Scientist: The target is a T2SS substrate NttA domain-containing protein from Pseudomonadota: MNVFNFGRMAGCLFLTVSIPAMANEVSREDWMNGMATALPAYFCKSDQYFRQCFNVTQIECEEMALSTTRICLAQNKNKLPAKLAMPDDGRQWGTVIGRCAGSAYGVSLHKKAVNSSKCNNADNWK

The starting nanobody, numbered sequentially along its chain, is: QVQLVESGGGLVQAGGSLRLSCVVSGSVSSISNMGWYRQAPGKQRELVAAITSDDVTLYVDSVKGRFTISKDNAKKTVYLQMNSLKPEDTADYFCNLRELFRPGLGVWGQGTQVTVSS

Computed backbone of the complex, before any changes:
Amino acid sequence: MNVFNFGRMAGCLFLTVSIPAMANEVSREDWMNGMATALPAYFCKSDQYFRQCFNVTQIECEEMALSTTRICLAQNKNKLPAKLAMPDDGRQWGTVIGRCAGSAYGVSLHKKAVNSSKCNNADNWK
Amino acid sequence: QVQLVESGGGLVQAGGSLRLSCVVSGSVSSISNMGWYRQAPGKQRELVAAITSDDVTLYVDSVKGRFTISKDNAKKTVYLQMNSLKPEDTADYFCNLRELFRPGLGVWGQGTQVTVSS
């Protein structure tokens, strides 16, 4: 899996919540607050790449994932629409923020990276 | 394949400045996650600064405010501007390119020596 596929993993958190027709709008502030909770929780599930492929505890994972998610949200705040049309905007921007946060996570924890065939094969991580 | 070539090291007096360059060549379409690392004799290689493909910059505390990482995607080059250099900055400086989801397969350059005299 390459860098471009990373964001689809992050975006899946929103797909498990809503599939049907939308008209739902979420304010940028509410969406950003929700993402700050959802991405660390998703990244740090025991079966996820960011837990399995870095030598981290649950707490270390959550702290780093939150830190990088906040950096990426702040960096993209002025590009986010004032209101997001769910689910499509959530999927799109979840991918953007997830890719950004995951890259920053990996760089920050590079000394803890696991060098295994499983972790180094992108096809193993959805 | 990808190759990284560092340049710009040298001898400088304390308080001086240097700019390191890392040129990326080979089969890459854009600069991925790049970092500068340093290794003093007898010590482990440590992160100095990094820049992600999304332009997030990260610095270790000892260089914040003195060092600046930047990139030029058109030239496939990552820079480290090093100001207010101190003797403890003396080290071999290496750039690294790393892809997400391949954390153990980073590419390293050959290194460039920086020596800061007191």

Colleague: All structures and outcomes here are computed rather than measured, with each effect coming from a comparison of predicted interfaces.

Scientist: Is predicted binding lower or higher after N33->K, in the binder's CDR1?

Colleague: Lower. N33 rests against the target's V107, while the lysine mutant has no reliable placement on the target. A long, charged side chain may be hard to fit beside that nonpolar helix residue. The starting design remains the reference, our best so far.

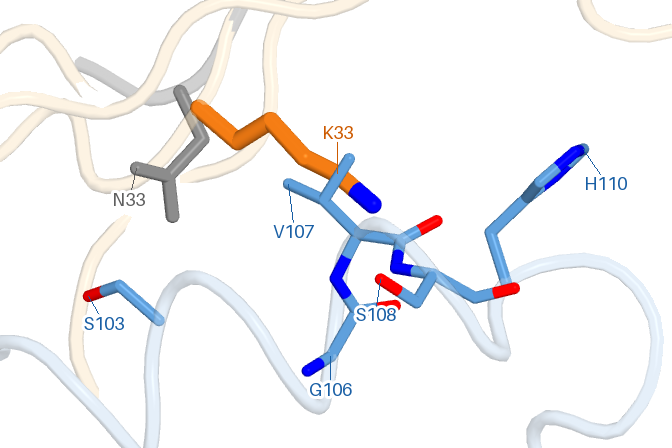
N33->K laid onto the earlier pose, with the old side chain gray, the new one orange and target residues S103, G106, V107, S108 and H110 blue. Each close-up shows one of several predicted models, with close polar atoms joined by dashes; some don't hold up in repeat predictions, and the text doesn't count them.

Scientist: How would you categorise E99->M, in CDR3?

Colleague: Affinity-reducing, by prediction. The binder's E99 makes no steady contact with the target, yet with methionine the binding pose becomes uncertain. The contacts don't explain this loss.

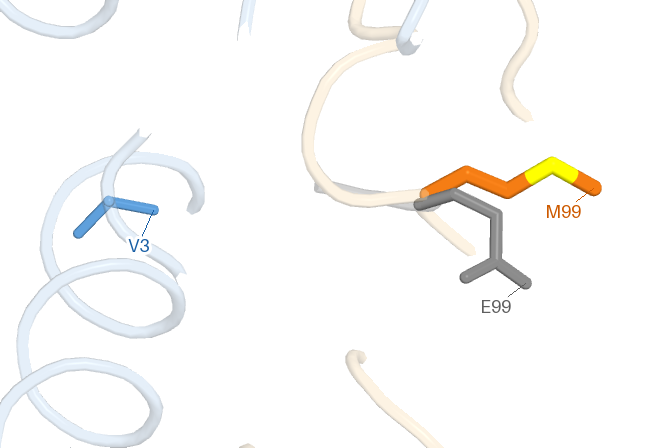
E99->M, shown with target V3.

Scientist: Is D54->Y, in CDR2, an upgrade?

Colleague: No, a predicted downgrade. D54 forms a salt bridge with target R99, hydrogen-bonds through its backbone to Q75 and touches C100. The mutant finds no dependable pose. Tyrosine removes the negative charge and adds a large ring, and either could be responsible.

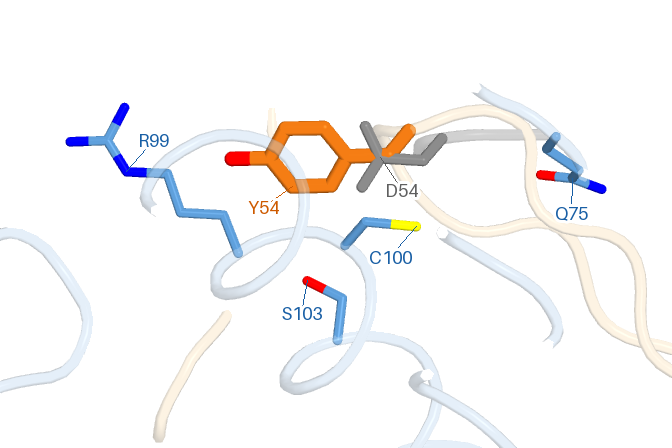
D54->Y, shown with target Q75, R99, C100 and S103.

Scientist: I need a binder at least as good as the reference. Does L58->M, in CDR2, clear that bar?

Colleague: Yes, it roughly matches it in predicted binding. Leucine leans on target V107, whereas methionine reaches I71 and A104, and the backbone hydrogen bond from binder D54 to target Q75 disappears. One flexible hydrophobic side chain seems able to stand in for another here. With no gain, the reference keeps leucine.

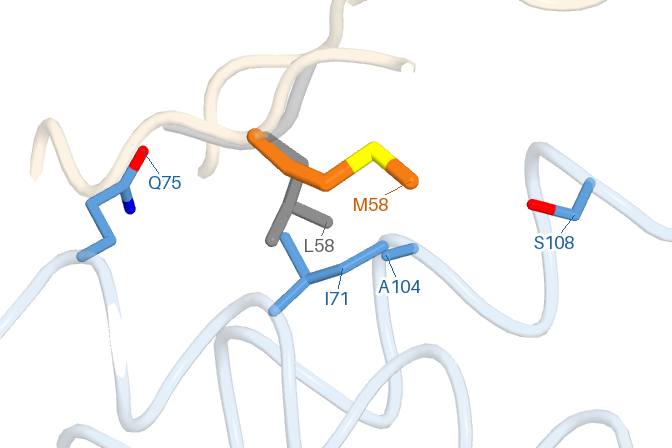
L58->M with the old binder laid onto the new pose, near target I71, Q75, A104 and S108.

Scientist: Should I prioritize F101->Y with R102->Y, both in CDR3?

Colleague: No, deprioritize the pair; predicted binding falls. F101 nestles among target F6, Y49, A122 and W125, with a backbone hydrogen bond to Y49, and R102 lies against N120. The mutant cannot be placed with confidence. An added hydroxyl might be unwelcome in that largely aromatic patch, but the two edits can't be separated.

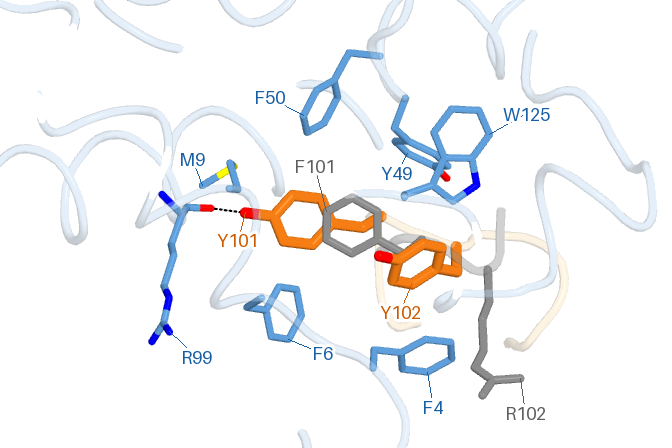
F101->Y and R102->Y, shown with target residues including F6, Y49, F50 and W125.

Scientist: After R102->V alone, how well does the binder bind?

Colleague: Less well than before, the prediction says. Arginine touches N120 in a target loop, and with valine no convincing complex emerges. A branched, nonpolar side chain may be a poor neighbor for that polar residue.

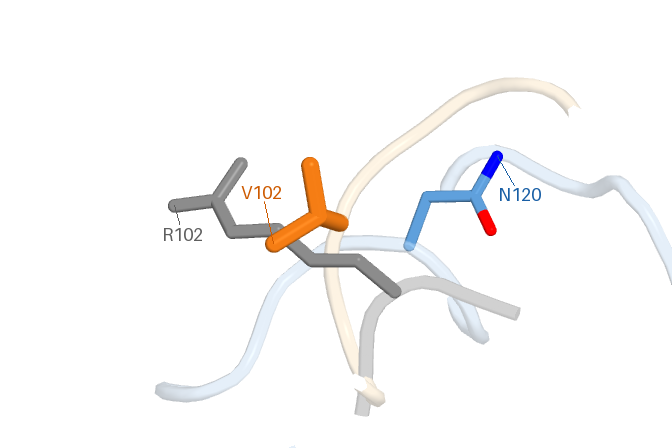
R102->V, shown with target N120.

Scientist: Does L58->R make predicted binding lower or higher?

Colleague: Lower. Leucine's contact with target V107 gives way to an unsettled pose. Since methionine is tolerated here, the likely trouble is bringing a charge onto a hydrophobic stretch of the target's helices.

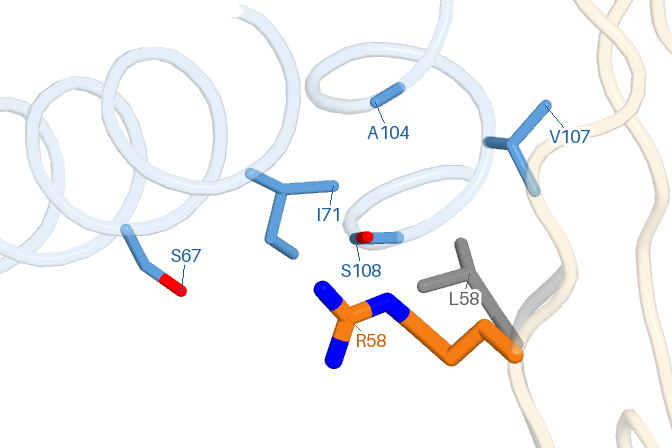
L58->R laid onto the earlier pose, near target S67, I71, A104, V107 and S108.

Scientist: Is D55->E, in CDR2, affinity-enhancing, affinity-reducing or affinity-neutral?

Colleague: Affinity-neutral, as modelled. Both acids only graze target Q75. Elsewhere, binder V56 gains contact with target Q75 and C100, and the backbone of binder R45 hydrogen-bonds to K111. Against that, binder D54 loses its bond to Q75 and L58 leaves V107. These shifts seem to cancel, and the reference stays.

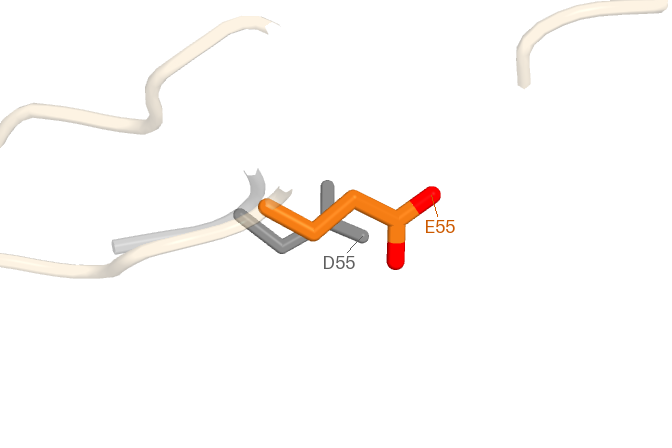
D55->E, with no target residue close enough to be drawn.

Scientist: Is D55->E together with L100->Y, in CDR3, an upgrade?

Colleague: No, it is predicted to be a downgrade. D55 only brushes the target, but L100 tucks against its F6, F50 and G102, and the mutant has no trustworthy pose. Because D55->E alone is neutral, suspicion falls on the tyrosine, which may be too large or polar for the space leucine fills.

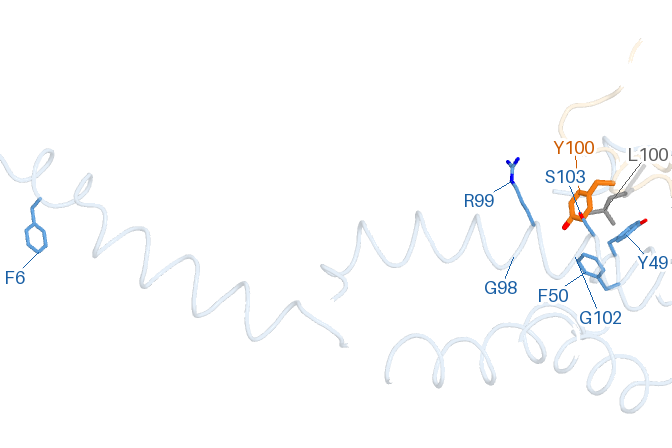
L100->Y, shown with target residues including F6, Y49, F50 and G102.

Scientist: Does the CDR2 pair S53->L and D54->G at least equal the reference?

Colleague: No, its predicted binding falls short. S53 skims target R99 and S103, while D54 pairs with R99 and contacts Q75 and C100. How the mutant would dock is unclear. Glycine removes the charge and loosens the backbone, and leucine adds bulk, so neither can be singled out.

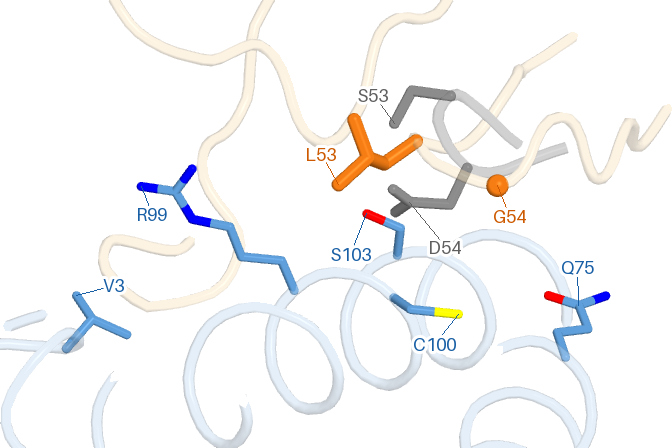
S53->L and D54->G, shown with target V3, Q75, R99, C100 and S103.

Scientist: Should P103->N, in CDR3, be a priority to make?

Colleague: Yes, prioritize it; predicted binding rises. Proline simply rests against target Y49, A113 and N120. Asparagine still touches Y49 and A113, and adds hydrogen bonds to Y49 and to the backbone of C53 and V114. Its own backbone bonds to N120 and to the backbone of C119. Proline has neither a side-chain amide nor a backbone NH, so these new polar links probably explain the gain.

Elsewhere, binder V56, R98 and L100 pick up target C100, H110 and Y49 respectively, while binder D54 lets go of Q75 and C100, and L58 of V107. This mutant becomes the reference.

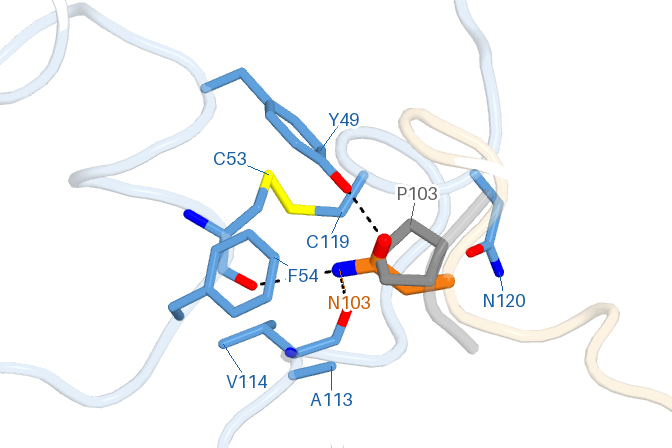
P103->N, shown with target residues including Y49, C53, A113, V114, C119 and N120.

Scientist: With L58->Y and R102->M added, how well does it bind?

Colleague: Probably far less well than before. In the current reference, L58 sits against target I71 and A104, and R102 makes only glancing contact with C119 and N120. The mutant yields no credible pose. The ring could crowd the helices, or methionine could suit the polar loop poorly, as valine seems to.

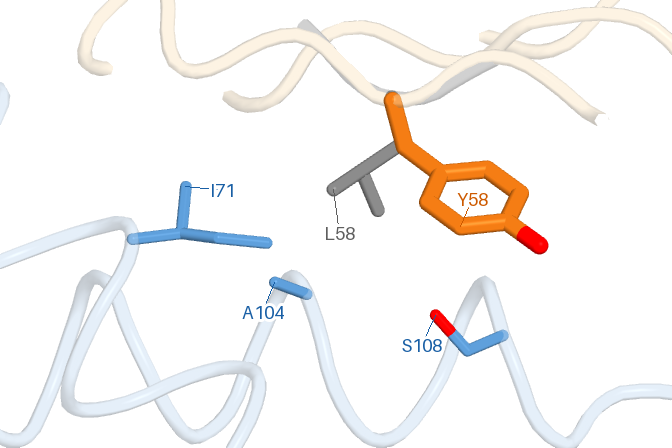
L58->Y laid onto the earlier pose, near target I71, A104 and S108.

Scientist: Is predicted binding lower or higher after T52->V, in CDR2, with R102->N?

Colleague: Much higher. T52 touches target S103, and valine, similar in shape but without the hydroxyl, meets both S103 and A104. Where R102 grazes the target loop, asparagine settles against N120 and hydrogen-bonds to its backbone. Both changes make chemical sense, but neither is tested alone, so the credit can't be divided.

Binder D55 also gains a salt bridge with target K79, S53 reaches C100 and V56 reaches Q75. Binder L100 loses touch with target Y49 and S103, and D54 gives up its salt bridge with R99, so that bridge appears dispensable here. Both edits join the reference.

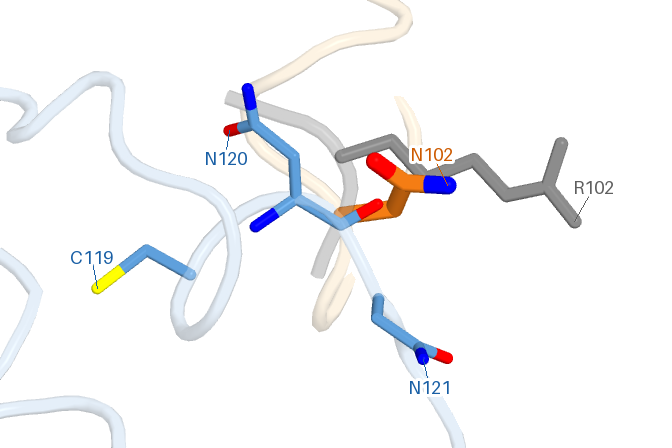
R102->N, shown with target C119, N120 and N121.

Scientist: How would you categorise the reversion N103->P?

Colleague: Strongly affinity-reducing, in the predictions. N103 hydrogen-bonds to target Y49 and the backbone of C53, V114 and C119, and with proline the pose is no longer well defined. This supports the idea that those bonds anchor CDR3.

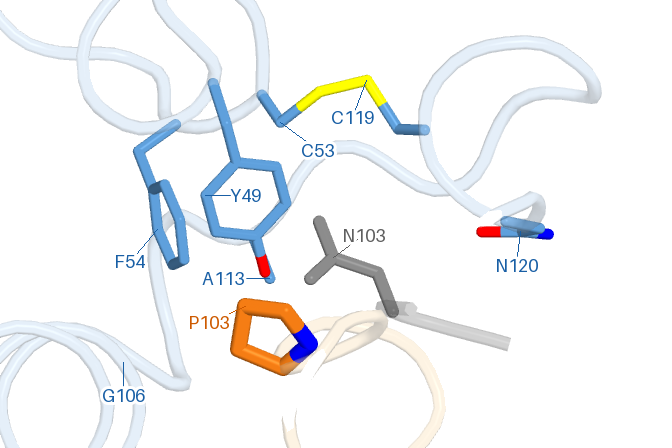
N103->P laid onto the earlier pose, near target residues including Y49, C53, A113, C119 and N120.

Scientist: Is L58->F combined with N103->P an upgrade?

Colleague: No, a large predicted downgrade. The edits replace the leucine lying on target I71 and A104 and the asparagine bonded to Y49 and the nearby backbone, and no firm pose results. Proline alone causes a large loss, so we learn only that phenylalanine doesn't rescue it.

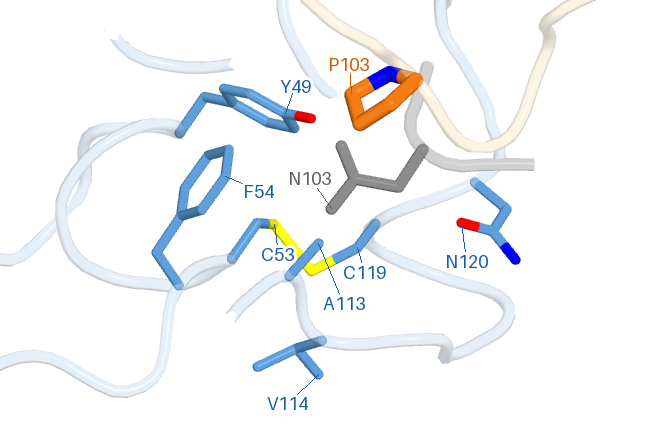
N103->P, shown with target residues including Y49, C53, V114 and C119.

Scientist: Does R98->L, in CDR3, clear the bar set by the reference?

Colleague: No, its expected binding falls far short. R98 lies along target G106 and V107, and the leucine mutant's placement is doubtful. Those neighbors are nonpolar, so the contacts don't readily explain the loss. Arginine's reach, or some role in shaping the binder's loop, may matter.

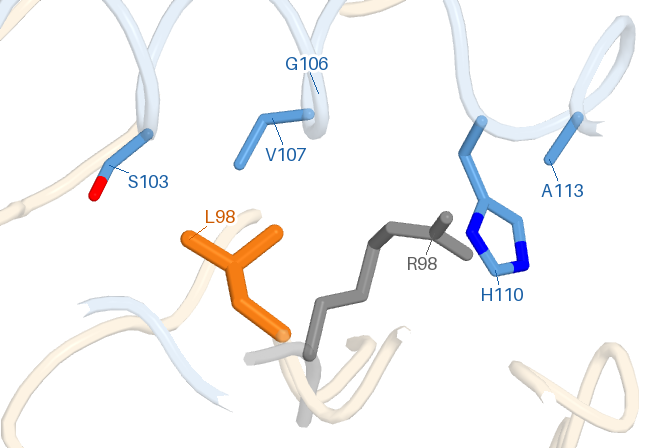
R98->L, shown with target S103, G106, V107, H110 and A113.

Scientist: Should I prioritize G104->N, in CDR3?

Colleague: Yes; predicted binding rises. Glycine's backbone hydrogen bond to target N120 is replaced by asparagine resting against that residue. Binder A50 gains contact with target V107, and N103 with A113, while the framework loses hydrogen bonds from Y37 to the V107 backbone and from Q44 to K111. The added side chain may seat the loop more snugly, though the contacts don't settle the cause. The edit is kept.

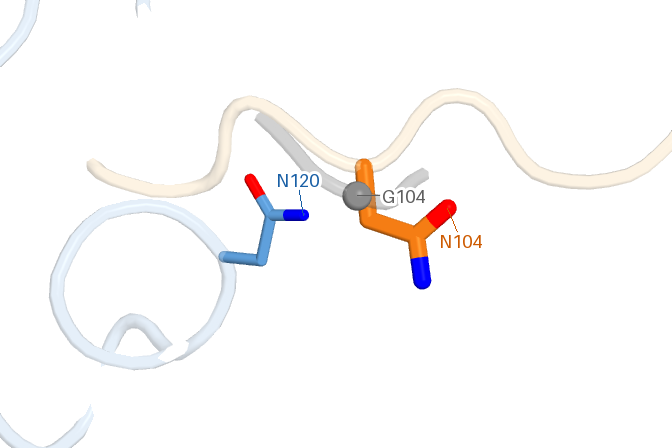
G104->N, shown with target N120.

Scientist: Which design is best overall?

Colleague: That mutant, carrying T52->V, R102->N, P103->N and G104->N. It has a confidently modelled interface and is predicted to bind far better than the start: QVQLVESGGGLVQAGGSLRLSCVVSGSVSSISNMGWYRQAPGKQRELVAAIVSDDVTLYVDSVKGRFTISKDNAKKTVYLQMNSLKPEDTADYFCNLRELFNNNLGVWGQGTQVTVSS

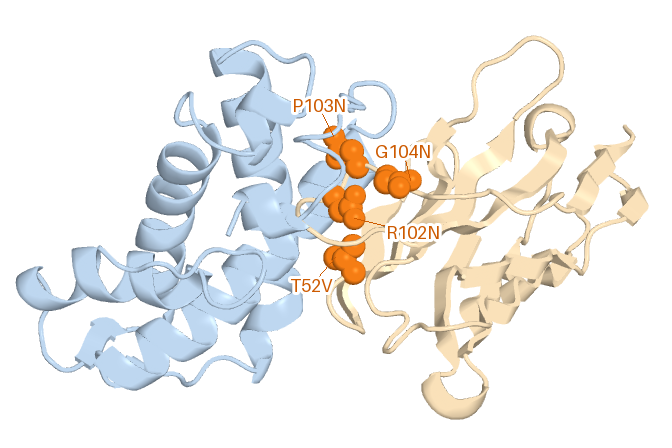
The final complex, with the target pale blue, the binder pale orange and side chains that differ from the start as orange spheres.

Scientist: So what does this target want from a binder?

Colleague: The predictions favor a CDR3 with a hydrophobic part and a polar part. Binder L100 and F101 fill the patch around target F6, Y49, F50 and W125. Asparagines at binder positions 102 to 104 then meet the target loop around C119 and N120. N103 has the clearest support, its amide apparently suiting target Y49 and the exposed backbone nearby.

Along the target's helices, the predictions favor nonpolar side chains of modest size: the binder's V52 against S103 and A104, V56 against Q75 and C100, and leucine or methionine at 58 near A104. Binder D55 pairs with target K79, and N33 hydrogen-bonds to S103. Binder R98 and E99 are worth keeping, although their contacts don't show why.

They disfavor proline at binder position 103, leucine at 98, methionine at 99, lysine at 33, arginine at 58, valine at 102, and tyrosine at 54 and probably 100. Aromatic replacements at 58, 101 and 102 appear only alongside other edits in losing mutants, so the case against them is weaker.